# Designing a minibinder against a plasmid maintenance system killer protein

The target is the plasmid maintenance system killer protein from endosymbiont GvMRE of Glomus versiforme.

Target sequence: MTAKKLFKDKDTEKVWNRIFVKKWSPSLQKKAWEEMTTLFAFAANLNQLKTIFGTDLEKLKGRRQGQHSIRVNDQFRLCFIWETGKVYQVELVDYHKERK

Starting binder sequence: GEEDEELSEEELERLFLSDDDEWFRKLLRIFKILASLYREAVKDDGKKDSERKELYDAVQEAYELLKEIGDEEDSKKLDKLFSDFKDEIAKLQ

All structures and effects on binding described here are computed, and none has been measured.

## Glu54 to Arg

What happens when Glu54, in the binder's third helix, becomes Arg? The result is a predicted loss, so the starting design remains the incumbent, the best so far. Glutamate forms a hydrogen bond with target Asn45, whereas arginine only rests against that residue. The missing bond, the reversed charge or the extra length could be responsible.

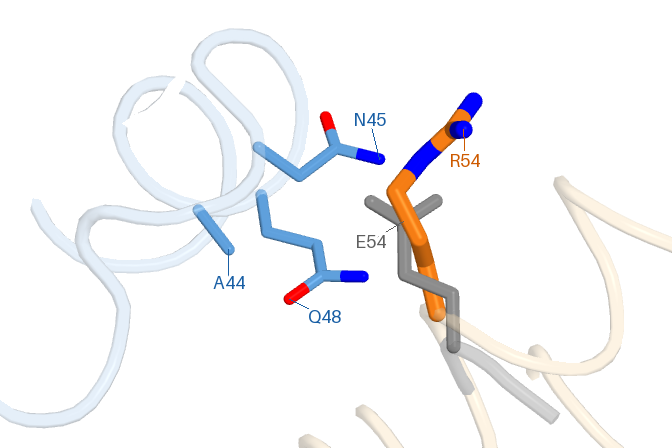
Glu54 to Arg, with the old side chain in gray, the new one in orange, and target Ala44, Asn45 and Gln48 in blue. Each close-up shows one of several predicted models, with close polar atoms joined by dashes; only those that persist from model to model count as bonds in the text.

## Glu54 to Asp

How does Glu54 to Asp fare? Predicted binding is essentially unchanged, and the incumbent stays. The hydrogen bond to target Asn45 gives way to a backbone hydrogen bond with target Gln48. Set beside arginine, this suggests that an acidic residue with a polar contact suits the position, whichever partner it finds.

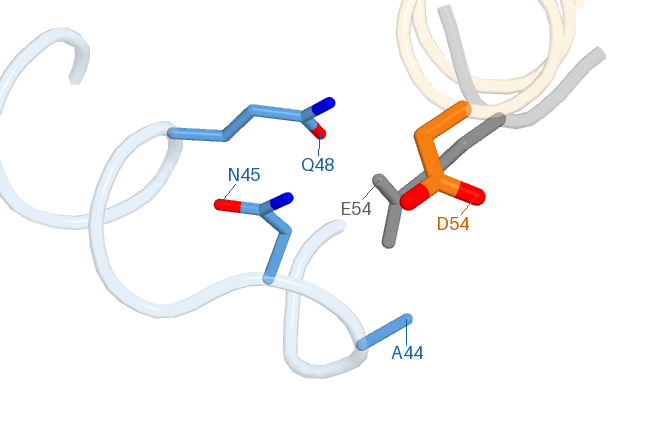
Glu54 to Asp beside target Ala44, Asn45 and Gln48.

## Ala58 to Leu

What does Ala58 to Leu do, one turn along the same helix? It brings a large predicted loss and is dropped. Alanine's methyl group sits against target Phe42, but with leucine the binder cannot be placed reliably on the target. The helix may lie too close to that ring to admit a bigger side chain.

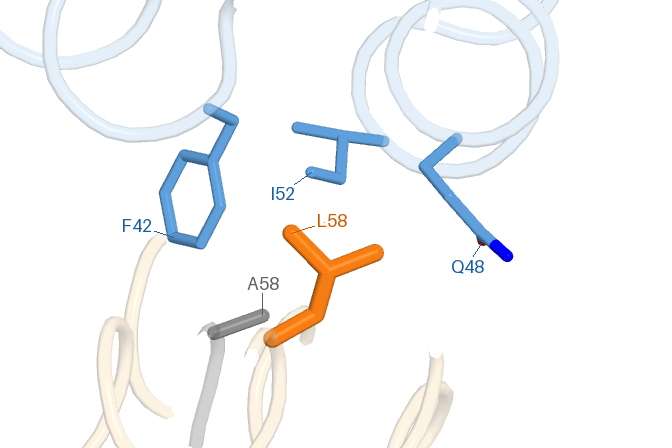
Ala58 to Leu with target Phe42, Gln48 and Ile52.

## Leu55 to Glu

What if Leu55, also in the third helix, becomes Glu? The predicted loss is large, and leucine stays. Although Leu55 only grazes target Gln48, the candidate has no dependable binding position. So light a contact does not explain the result, though leucine may help hold the binder's own helices together.

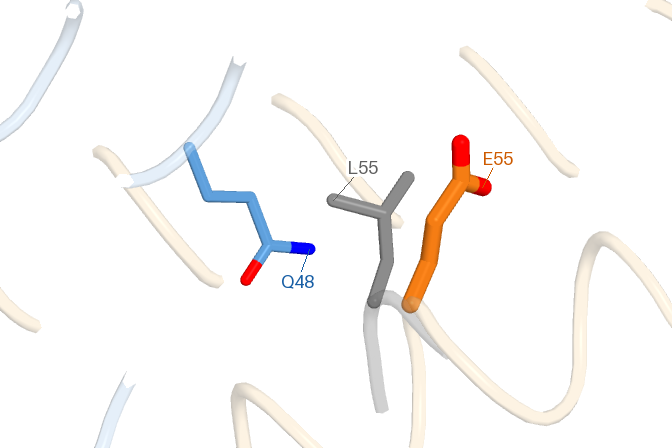
Leu55 to Glu near target Gln48, with the candidate laid onto the earlier design's pose.

## Leu65 to Val

How does the binder respond to Leu65 to Val, farther along the third helix? A large predicted loss rules this candidate out. Leucine lies against target Phe42, and with valine the arrangement of the complex becomes uncertain. Both are hydrophobic, so the cause may be valine's shorter reach or its weaker tendency to form a helix.

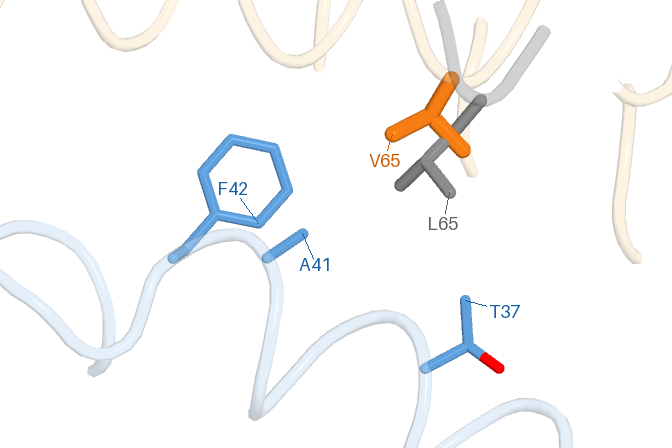
Leu65 to Val alongside target Thr37, Ala41 and Phe42.

## Lys26 to Leu, Ile30 to Lys and Leu55 to Tyr

What comes of combining Lys26 to Leu and Ile30 to Lys in the second helix with Leu55 to Tyr in the third? Together they give a large predicted loss, and none is kept. In the incumbent, Lys26 forms a salt bridge with target Glu35, Ile30 nestles against target Phe42 and Ile52, and Leu55 brushes target Gln48.

The candidate finds no convincing fit. Removing a charge pair and putting a charge on a hydrophobic patch are both plausible costs, but the blame cannot be assigned to one substitution.

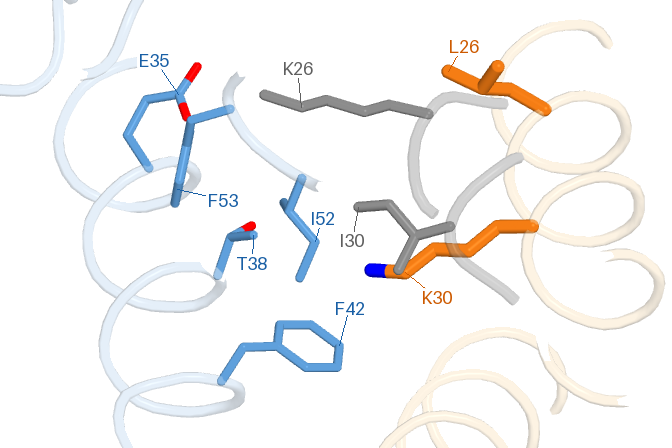
Lys26 to Leu and Ile30 to Lys, overlaid on the earlier design's pose, with target Glu35, Thr38, Phe42, Ile52 and Phe53.

## Trp23 to His

What is the effect of Trp23 to His in the second helix? This candidate shows a predicted loss and is set aside. Tryptophan lies across target Trp33, Glu34 and Thr37 and forms a hydrogen bond with target Thr38. Histidine keeps only the contacts with Glu34 and Thr37. Its smaller, more polar ring probably covers this stretch of target helix less well.

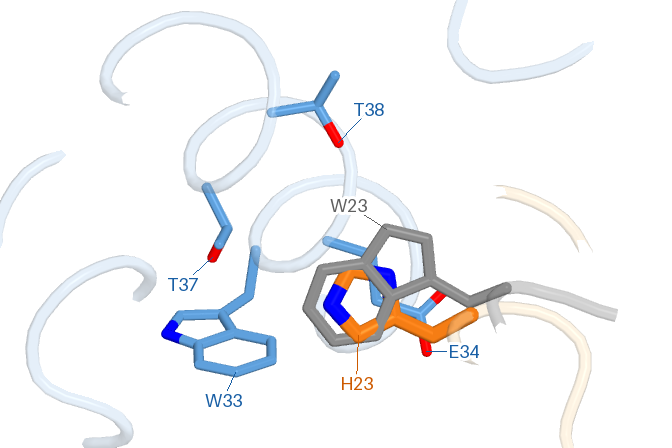
Trp23 to His with target Trp33, Glu34, Thr37 and Thr38.

## Ile33 to Thr, Leu55 to Val and Ala58 to Leu

How does Ile33 to Thr in the second helix work out alongside Leu55 to Val and Ala58 to Leu in the third? The outcome is a large predicted loss, leaving the incumbent in place. Before the change, binder Ile33 and Leu55 just reach target Thr51 and Gln48, respectively, while Ala58 meets target Phe42. Afterward, no trustworthy placement emerges. Ala58 to Leu is very costly alone, so this says little about the other two substitutions.

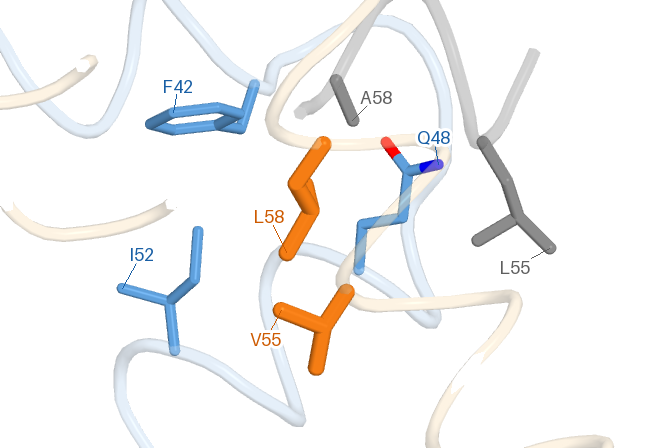
Ala58 to Leu and Leu55 to Val near target Phe42, Gln48 and Ile52.

## Leu17 to Arg

What happens when Leu17, in a binder loop, becomes Arg? A predicted gain makes this candidate the new incumbent, and Arg17 carries forward. Neither residue makes a consistent contact with the target, so the contacts do not explain the gain. One possibility is that a charged side chain suits the loop better in this acidic binder.

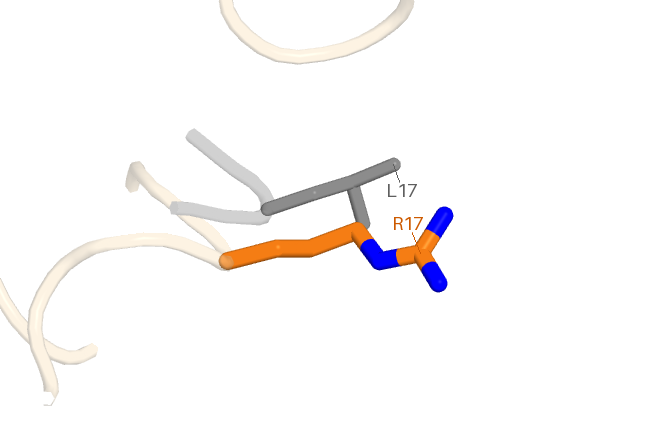
Leu17 to Arg, with no target residue close enough to be drawn.

## Ile30 to Trp

With Arg17 in place, what does Ile30 to Trp do in the second helix? It causes a large predicted loss, so isoleucine is retained. In this incumbent Ile30 leans on target Ile52, while the tryptophan candidate lacks a well-defined bound position. The broad indole ring is probably too bulky for the space, despite being hydrophobic.

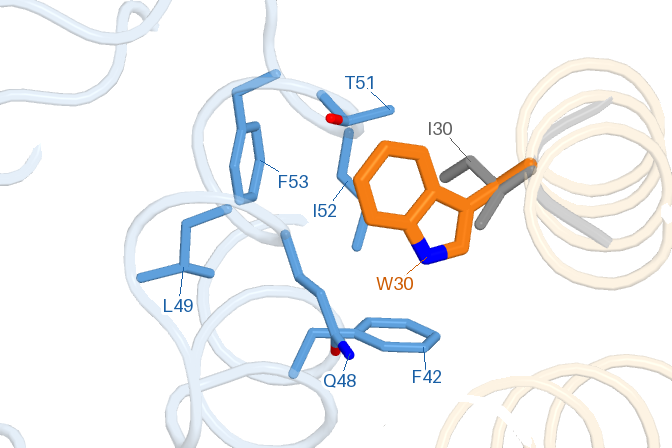
Ile30 to Trp, laid onto the earlier design's pose, among target Phe42, Gln48, Leu49, Thr51, Ile52 and Phe53.

## Ala58 to Phe

How does an aromatic ring fare in the third helix, with Ala58 to Phe? The candidate suffers a large predicted loss and is discarded. Phenylalanine keeps alanine's contact with target Phe42 and also reaches target Asn45 and Gln48. Touching more residues need not mean a better fit, and the ring may wedge the two surfaces apart.

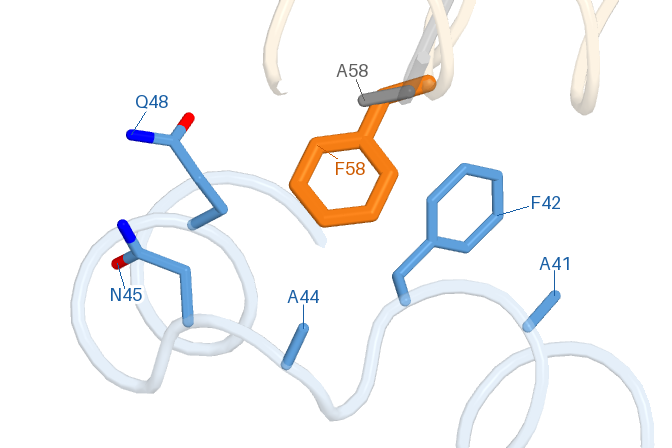
Ala58 to Phe with target Ala41, Phe42, Ala44, Asn45 and Gln48.

## Ala58 to Ile

What about Ala58 to Ile at the same site? Here the predicted loss is again large, and alanine stays. Where alanine fits against target Phe42, isoleucine leaves the binder's placement in doubt. Leucine, phenylalanine and isoleucine differ in shape but are all bigger than alanine, which points to a limit on size.

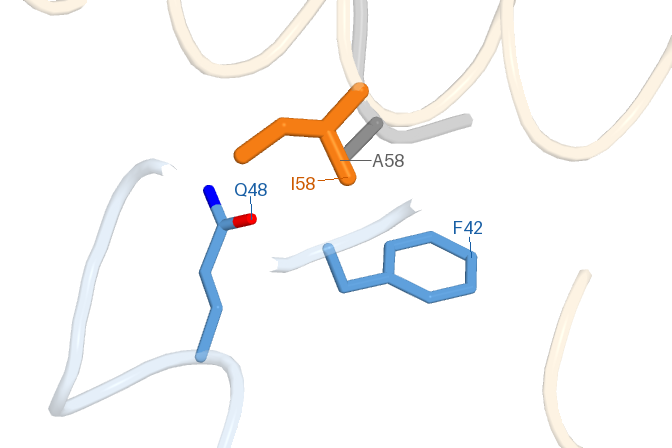
Ala58 to Ile, superimposed on the earlier design's pose, beside target Phe42 and Gln48.

## Trp23 to Phe

What follows from Trp23 to Phe in the second helix? It yields a predicted gain, and the incumbent now carries both Arg17 and Phe23. Phenylalanine preserves the contacts with target Trp33, Glu34 and Thr37 while giving up the hydrogen bond to target Thr38. That bond therefore looks dispensable. Histidine loses it too, so their opposite outcomes suggest that a nonpolar ring is what suits this surface.

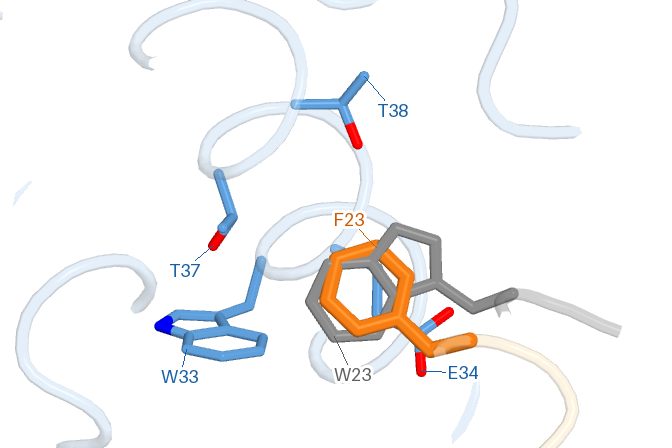
Trp23 to Phe beside target Trp33, Glu34, Thr37 and Thr38.

## Ala62 to Phe

How does Ala62 to Phe, in the third helix, compare with the incumbent? It comes out as a large predicted loss and is not adopted. Ala62 sits against target Phe42, and with phenylalanine there the complex cannot be modelled with confidence. As at binder position 58, crowding is the likely cause.

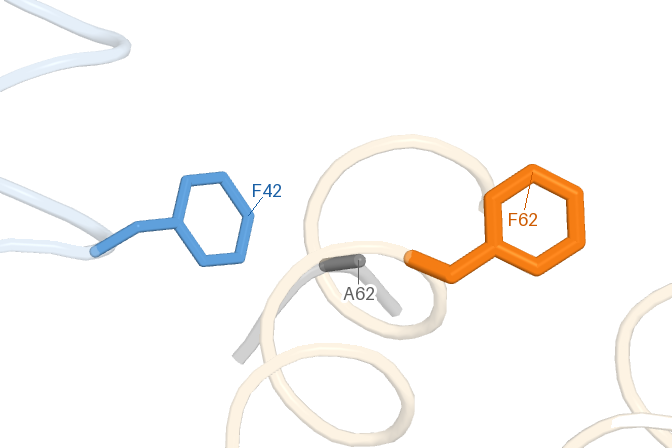
Ala62 to Phe near target Phe42, with the candidate laid onto the earlier design's pose.

## Asp4 to Glu

What does Asp4 to Glu do in the loop near the binder's N terminus? Predicted binding holds about level, and the incumbent keeps Asp4. Neither side chain engages the target in a lasting way, and the charge is preserved, which probably explains why so little changes.

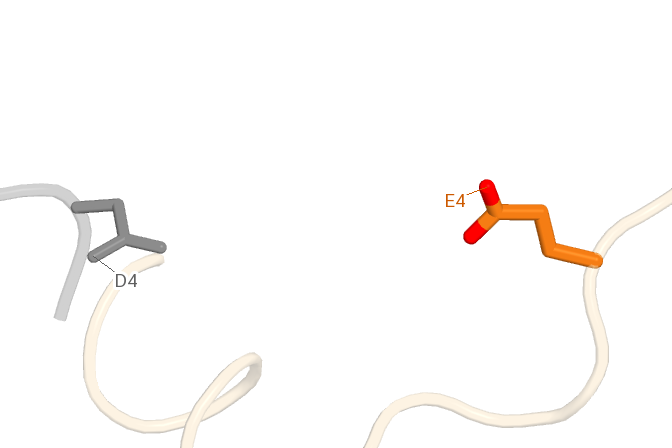
Asp4 to Glu, with the old binder laid onto the new pose and no target residue near enough to be drawn.

## Leu34 to Phe, Leu37 to Glu and Glu54 to Asp

What results from Leu34 to Phe and Leu37 to Glu in the second helix, together with Glu54 to Asp in the third? The combination gives a predicted gain and becomes the incumbent. Leu34 contacts target Phe42, whereas Phe34 also spreads over target Gln48, Thr51 and Ile52. Binder position 37 only skims target Thr51 before and after. Asp54 keeps the backbone hydrogen bond to target Gln48 that Glu54 has in the preceding incumbent, but loses the bond to target Asn45. Elsewhere, binder Ala62 loses its contact with target Phe42.

The wider reach of Phe34 is a plausible explanation, especially as Glu54 to Asp alone makes little difference in the starting design. Still, no candidate isolates Phe34 or Glu37, so the credit belongs to the set.

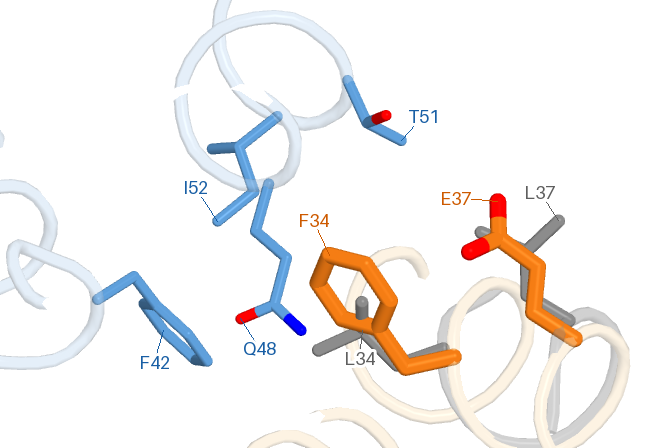
Leu34 to Phe and Leu37 to Glu with target Phe42, Gln48, Thr51 and Ile52.

## The best design

This last incumbent is the best overall, with a large predicted gain over the start. It carries Leu17 to Arg, Trp23 to Phe, Leu34 to Phe, Leu37 to Glu and Glu54 to Asp, and its interface is modelled with confidence.

Final binder sequence: GEEDEELSEEELERLFRSDDDEFFRKLLRIFKIFASEYREAVKDDGKKDSERKDLYDAVQEAYELLKEIGDEEDSKKLDKLFSDFKDEIAKLQ

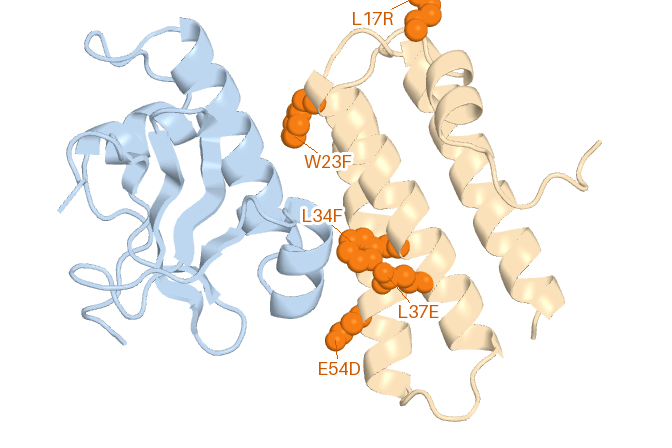
The whole final complex, with the target in pale blue, the binder in pale orange and the side chains that differ from the start as orange spheres.

## What this target wants from a binder

The predictions favor a closely fitted hydrophobic surface around target Phe42 and Ile52. Binder Ile30 and Phe34 contact both from the second helix. From the third, Ala58 meets target Phe42, Glu61 lies against target Ala41 and Phe42, and Leu65 now rests on target Thr37 and Ala41. Size appears to matter: the favored binder has isoleucine at 30, room for a ring at 34, leucine at 65, and alanine at 58 and 62, although Ala62 no longer makes its original contact.

Around that center, the predictions favor a nonpolar ring at binder position 23, facing target Glu34 and Thr37, and an acidic residue at 54, near target Gln48. The best design retains the salt bridge from Lys26 to target Glu35, which no candidate tests alone, and Arg17 is favored without any steady target contact. Binder Asp21 lies near the like-charged target Glu34, a possible repulsion that remains unexplored.

The predictions argue against bulky residues at binder positions 58 and 62, tryptophan at 30, valine at 65, histidine at 23 and arginine at 54. They also favor keeping binder Leu55, since every candidate that replaces it, alone or in combination, shows a large predicted loss.